Point mutations in a minibinder against a Flavobacterium nucleotidyltransferase domain

The starting design was a helical minibinder of 92 residues that laid its first two helices against a helix and the preceding loop of its target, a polymerase beta nucleotidyltransferase domain-containing protein from Flavobacterium. All structures and binding effects described here were computed, and experiments might show otherwise.

Target sequence: MLSKSQLHIIIETLKPYHPKKIGLFGSVARNEENIESDIDILFSLHKPIGLFTLSKIHFELEEKLHRKVDLISENGLNKFIKEKVLKEVRYFYEN

Starting design: HMSDKEVVEFLLKHVLFVVKKAIRTGPTLEEQIEALLDHREELKEMLREKATKKVTKKLKKEIKKEAKKQPPKESILLKVIIKIVEEYLKEQ

In silico complex, binder last:
């Protein structure tokens, strides 16, 4: 699981975009990660953002966290993996 | 202050990210192209904010070079980005 300061970085970076929920999934959510594991982040917003805004957030998070990030909106989940991701996701922010 | 080269590299990085994300929006090429076109105004705003006309022309050249290196789907989507950049340049 990520540290409180790492979770705070994610929340603050997404906050300008009015997040509804933010969660972790993948190896970090399953407690199978190592220090170099990608941070898989699932989010939803009250209003959608575009792909170029998503790109800005993605690179900002990688810079601040010093780790690779996989940033995915709930609406962008592939149908075949959506069920698996939603079963394992651990939300750490809800508004 | 970012140099022209640094601005081109910054924008290319975002273009590549967006192309790879667009591939995951749907199974068909048509759906993936549509995802890029739906966000064309965001790209134009980034260009307006970050780049001169000179830098935008350099970016176009770099996207063309990158399209030759990438797998077929990424290459096709990068060519869609080139069209958006060309449209932007005509508007300037």
């Amino acid at each position: 699981m990520l540290s409180k300061s790492q979770l705070h970085i994610i929340i603050e970076t997404l906050k300008p975009y009015h997040p509804k929920k933010i969660g972790l999934f993948g190896s970090v959510a399953r407690n199978e990660e190592n220090i170099e594991s990608d941070i898989d982040i699932l989010f939803s917003l009250h209003k959608p953002i575009g792909l170029f805004t998503l790109s800005k957030i993605h690179f900002e998070l990688e810079e601040k966290l010093h780790r690779k990030v996989d940033l995915i909106s709930e609406n962008g989940l592939n149908k075949f993996i959506k069920e698996k991701v939603l079963k394992e996701v651990r939300y750490f922010y809800e508004n | 202050h970012m140099s022209d080269k640094e601005v081109v590299e910054f924008l290319l990085k975002h273009v590549l990210f967006v192309v790879k994300k667009a591939i995951r929006t749907g199974p068909t090429l048509e759906e993936q192209i549509e995802a890029l076109l739906d966000h064309r105004e965001e790209l134009k705003e980034m260009l307006r904010e970050k780049a001169t006309k000179k830098v935008t022309k350099k970016l176009k050249k770099e996207i063309k070079k990158e399209a030759k290196k990438q797998p077929p789907k990424e290459s096709i989507l990068l060519k869609v980005i080139i069209k958006i950049v060309e449209e932007y340049l005509k508007e300037q």

On binder helix 1, K13, H14 and F17 gathered around target F59, with H14 also reaching S55 and K56, and F17 reaching L54, S55 and H58. Further along, V18 met target L51 and F52, and K21 met L54. On helix 2, H39 and E42 rested against target G50, and E42 hydrogen-bonded to the backbone of G50 and F52. Binder E42, L43 and M46 all touched F52, and M46 also reached K56.

F10M, in binder helix 1, left predicted affinity essentially unchanged. Neither the phenylalanine nor the methionine made lasting contact with the target, and the starting sequence remained the working design.

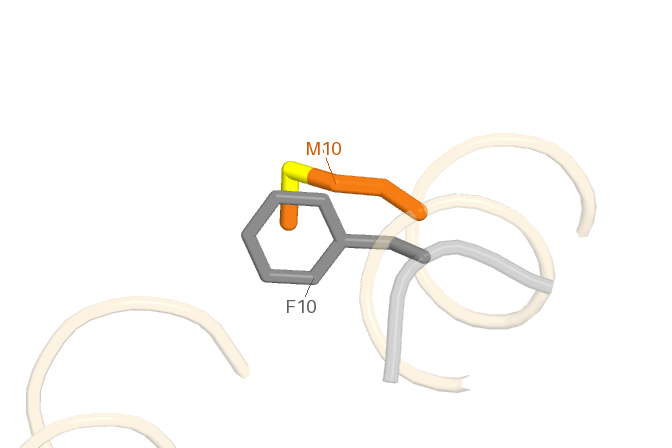
F10M, with the old side chain in gray and the new one in orange; target residues, blue in the close-ups, are too distant to appear here. Throughout, dashed lines are the polar contacts of just the one model drawn; some don't hold up in repeat predictions, and the text doesn't count them.

The helix 1 mutation V18A gave a predicted loss. The valine had nestled against target L51 and F52, whereas the variant could not be placed on the target with confidence. Removing two methyl groups probably left these hydrophobic residues less well covered.

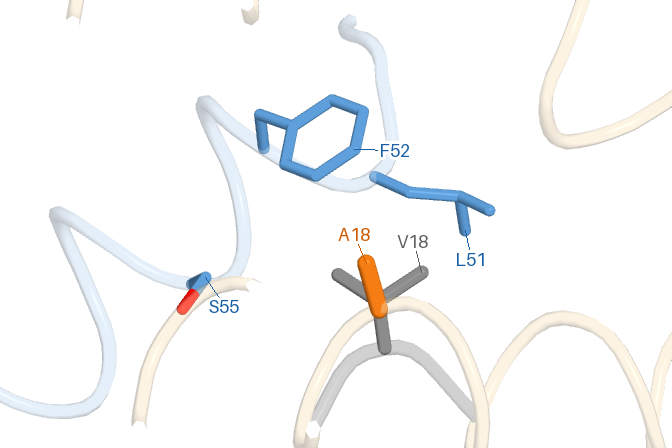
V18A with target L51, F52 and S55.

In helix 2, L43K was expected to reduce affinity sharply. The leucine had lain against target F52, and no reliable binding arrangement emerged with lysine. A charged amine is costly to bury, which may explain its poor fit beside this nonpolar ring.

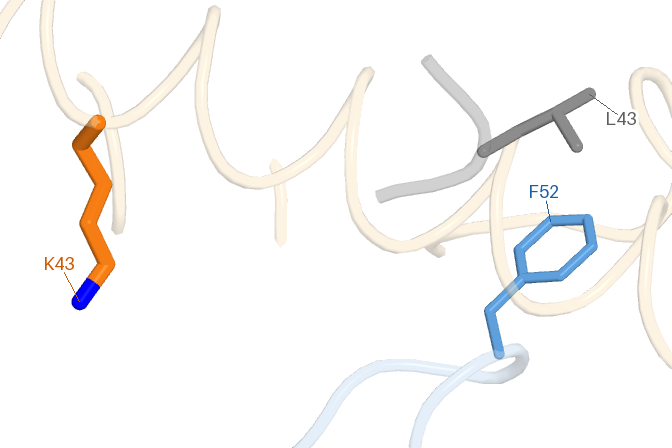
L43K, superimposed on the earlier design's pose, with target F52.

L43I brought a large predicted loss, and the placement of the binder was again uncertain. Isoleucine is as hydrophobic as leucine but branches closer to the backbone, so the contact with target F52 appeared to depend on shape as well.

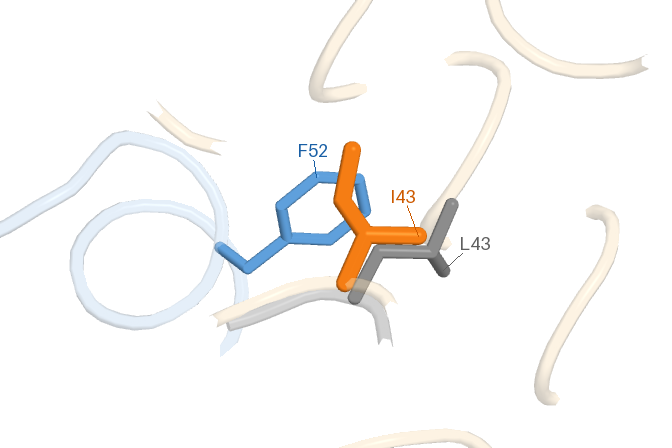
L43I, overlaid on the earlier design's pose, beside target F52.

L43F produced a predicted gain and became the working design. Like leucine, the phenylalanine contacted target F52, and its broad, flat ring plausibly made a better partner for that aromatic side chain. The gain came even though binder E42 lost its contact with F52, including the hydrogen bond to its backbone.

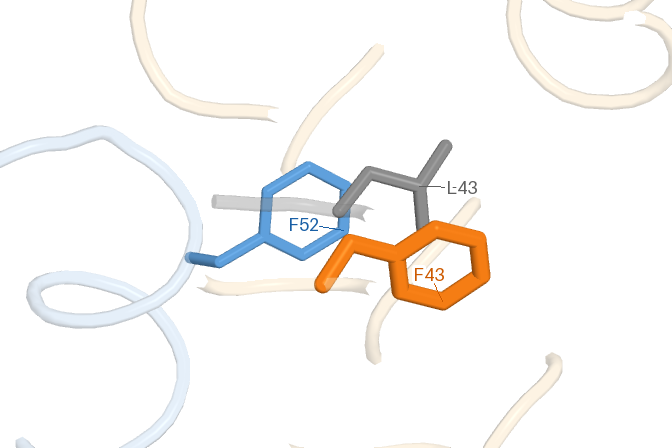
L43F with target F52.

K13I, in helix 1, was expected to reduce affinity greatly. Both side chains touched target F59, so the contacts did not explain the result. The long, flexible lysine may lie along the ring with its charge in water, something isoleucine cannot imitate.

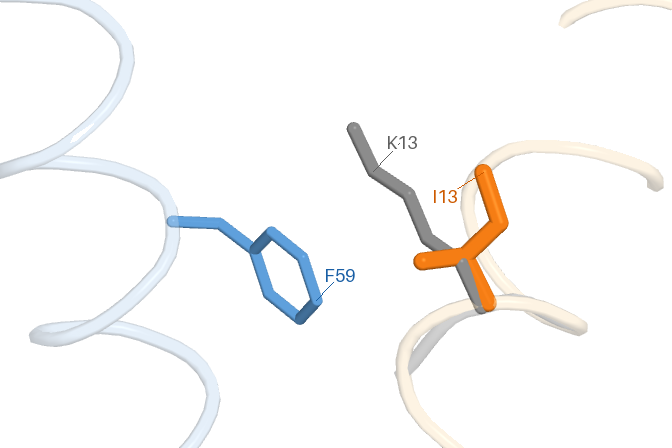
K13I beside target F59.

With A22W, also in helix 1, the predicted loss was large. The alanine had only grazed target L51, and the tryptophan variant had no dependable modelled position on the target. There was probably too little room for an indole ring.

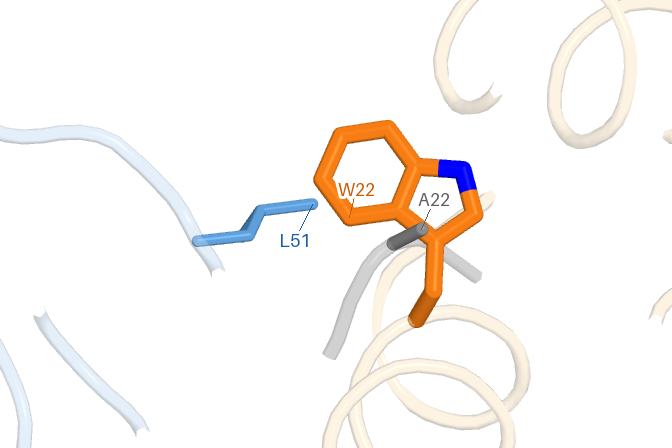
A22W with target L51.

K21L made little difference to predicted affinity and was not kept. In the working design, this helix 1 lysine touched target L54 and hydrogen-bonded to the backbone of L71, in a strand. Leucine gave up that bond but touched both L51 and L54. Elsewhere, binder F17 left L54, H39 reached L51, and E42 regained F52, moving a backbone hydrogen bond there from G50. These exchanges may have roughly cancelled.

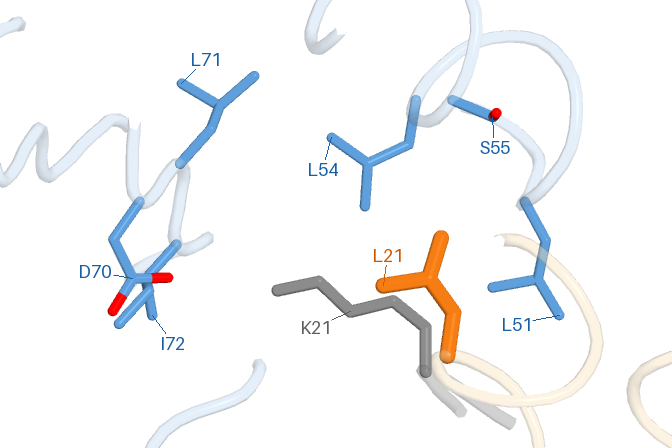
K21L with target L51, L54, S55, D70, L71 and I72.

V18A, now made in the design carrying F43, again gave a predicted loss. The alanine still touched target F52 but no longer reached L51, supporting the idea that valine's bulk helped to span the two. Binder H14 also lost a hydrogen bond to target S55, while H39 gained contact with L51 and F52, and an E42 hydrogen bond shifted from the backbone of G50 to that of F52.

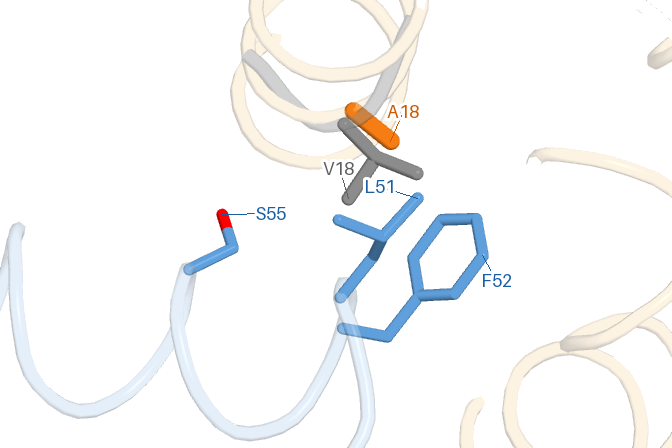
V18A beside target L51, F52 and S55.

F43M was expected to reduce affinity substantially. Methionine kept the contact with target F52, and binder E42 gained one, so merely touching the ring was evidently not enough. Taken with the lysine, isoleucine and leucine results, this suggested that a rigid aromatic surface fitted the position better than an open chain.

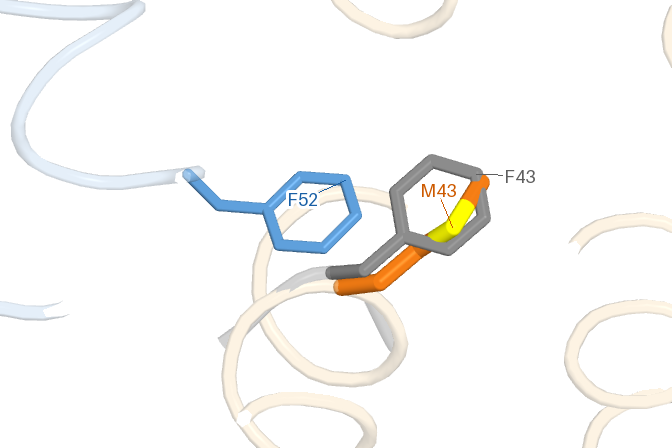
F43M with target F52.

For K21D, the outcome was a predicted loss. The short aspartate only brushed target L51 and L54 and lacked the hydrogen bond to the L71 backbone. A new salt bridge between binder R24 and target D70 did not make up the difference, nor did an H39 contact with L51 or the shift of an E42 hydrogen bond from G50 to L51. Since leucine had been tolerated, nonpolar reach toward L54 seemed more important than positive charge.

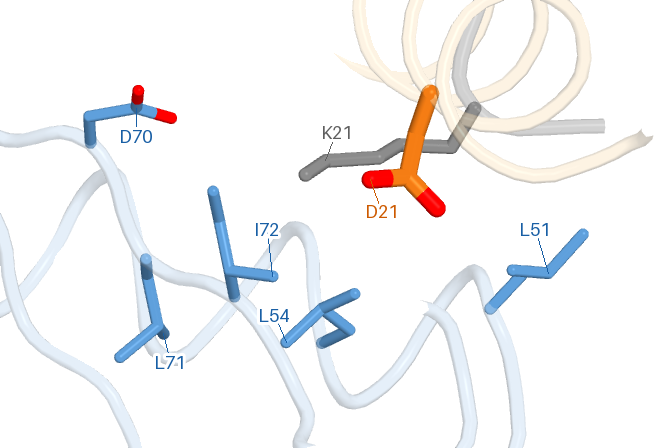
K21D with target L51, L54, D70, L71 and I72.

The charge reversal E42K, in helix 2, led to a large predicted loss. In the working design, the glutamate hydrogen-bonded to the backbone of target G50 and T53 and to the T53 side chain, whereas the lysine variant could not be positioned reliably. The first turn of a helix exposes backbone NH groups and carries a partial positive charge, which would be expected to suit a carboxylate much better than an amine.

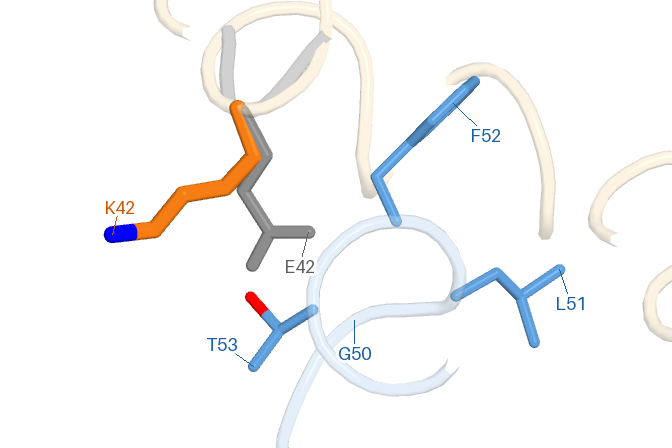
E42K, superimposed on the earlier design's pose, with target G50, L51, F52 and T53.

H39S, about a turn away on helix 2, was expected to enhance affinity greatly. The histidine had simply rested on target G50. Serine touched both G50 and L51 and hydrogen-bonded to the backbone of L51 and F52, probably because its small hydroxyl could tuck in and cap the start of the target helix. Binder V15 also came into contact with F52, and E42 settled against T53, consistent with a closer fit. S39 joined F43 in the working design.

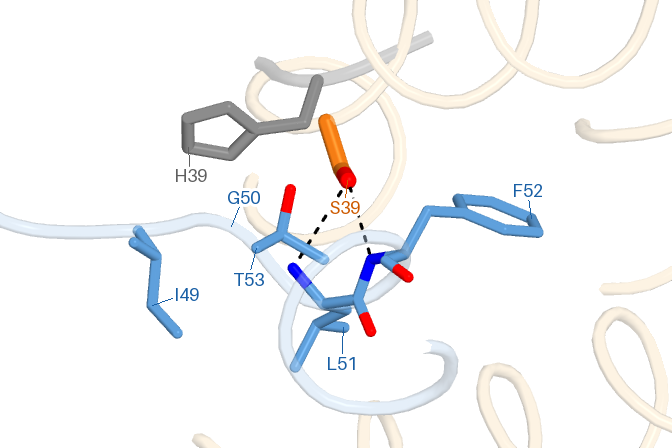
H39S with target I49, G50, L51, F52 and T53.

I82A, in helix 4, was predicted to be roughly neutral and was not carried forward. Neither residue engaged the target consistently, although the contact between binder V15 and target F52 disappeared.

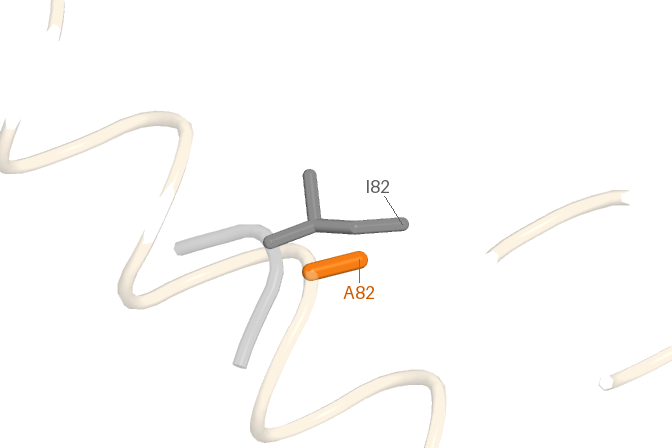
I82A, with no target residue near enough to be shown.

After T56A, in helix 3, predicted affinity stayed about level. This binder position had no persistent target contact before or after the mutation, and the working design kept its threonine.

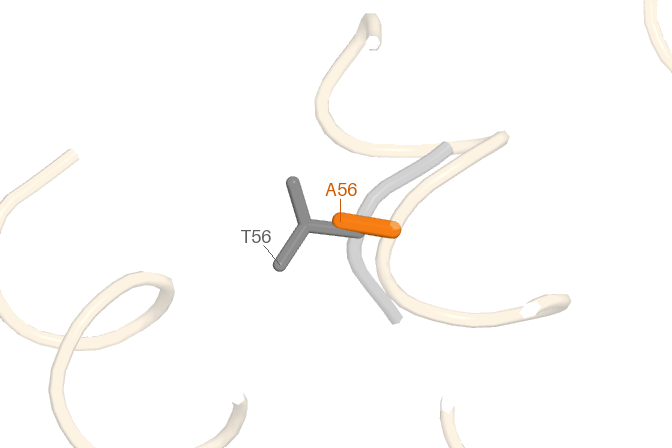
T56A, with no target residue within drawing range.

S39F caused a large predicted loss. Phenylalanine lay against the target loop at I49 and G50 but lost the contact with L51 and the hydrogen bonds to the L51 and F52 backbone. The packing of binder V15 against F52 and of E42 against T53 also went. Both histidine and phenylalanine thus fared much worse than serine, suggesting that the site called for a small hydrogen-bonding group.

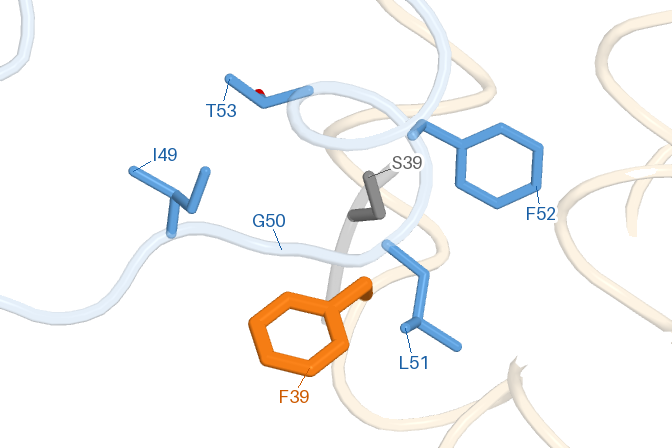
S39F with target I49, G50, L51, F52 and T53.

E49I, in binder helix 2, had no appreciable effect on predicted affinity and was not adopted. The glutamate had only skimmed target K56, and isoleucine made no lasting contact, so these opposite charges had probably contributed little.

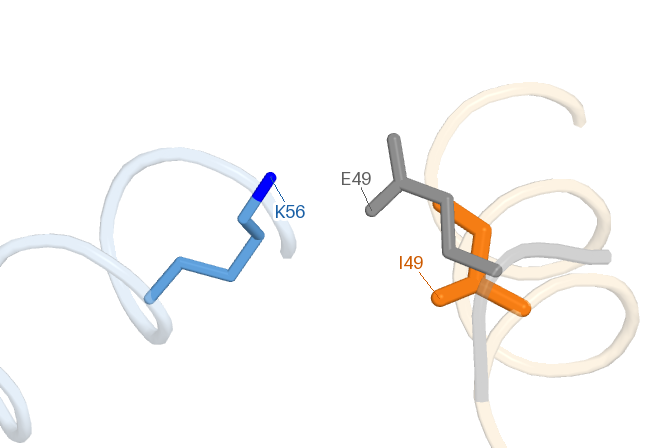
Binder mutation E49I with target K56.

The best design overall carried L43F and H39S. Its interface was modelled with confidence, and it showed a large predicted gain over the starting design.

Final design: HMSDKEVVEFLLKHVLFVVKKAIRTGPTLEEQIEALLDSREEFKEMLREKATKKVTKKLKKEIKKEAKKQPPKESILLKVIIKIVEEYLKEQ

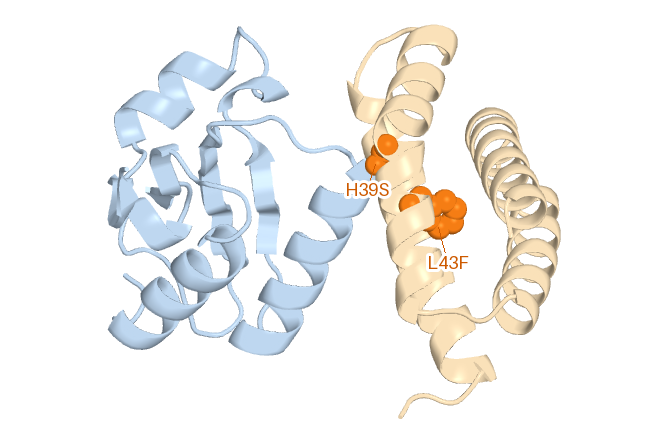
The whole final complex, with the target in pale blue, the binder in pale orange and the side chains changed by H39S and L43F as orange spheres.

Against this target, the predictions favored a binder that hydrogen-bonded to the start of the helix at G50 to T53 and enclosed F52 in nonpolar side chains. The hydrogen bonds came from a small hydroxyl residue at binder position 39 and a carboxylate at 42. The enclosure worked best with an aromatic ring at 43 and valine rather than alanine at 18, alongside V15 and M46. Along the target helix, position 21 accepted lysine or leucine, both able to reach L54, and lysine was preferred to isoleucine at 13, beside F59. Binder H14 and F17 also covered this stretch but, like V15 and M46, were never varied. The predictions disfavored bulky rings at 22 and 39, lysine at 42, aspartate at 21, and lysine, isoleucine or methionine at 43, while the mutations at 10, 49, 56 and 82, on the fringe of the interface or outside it, made little difference.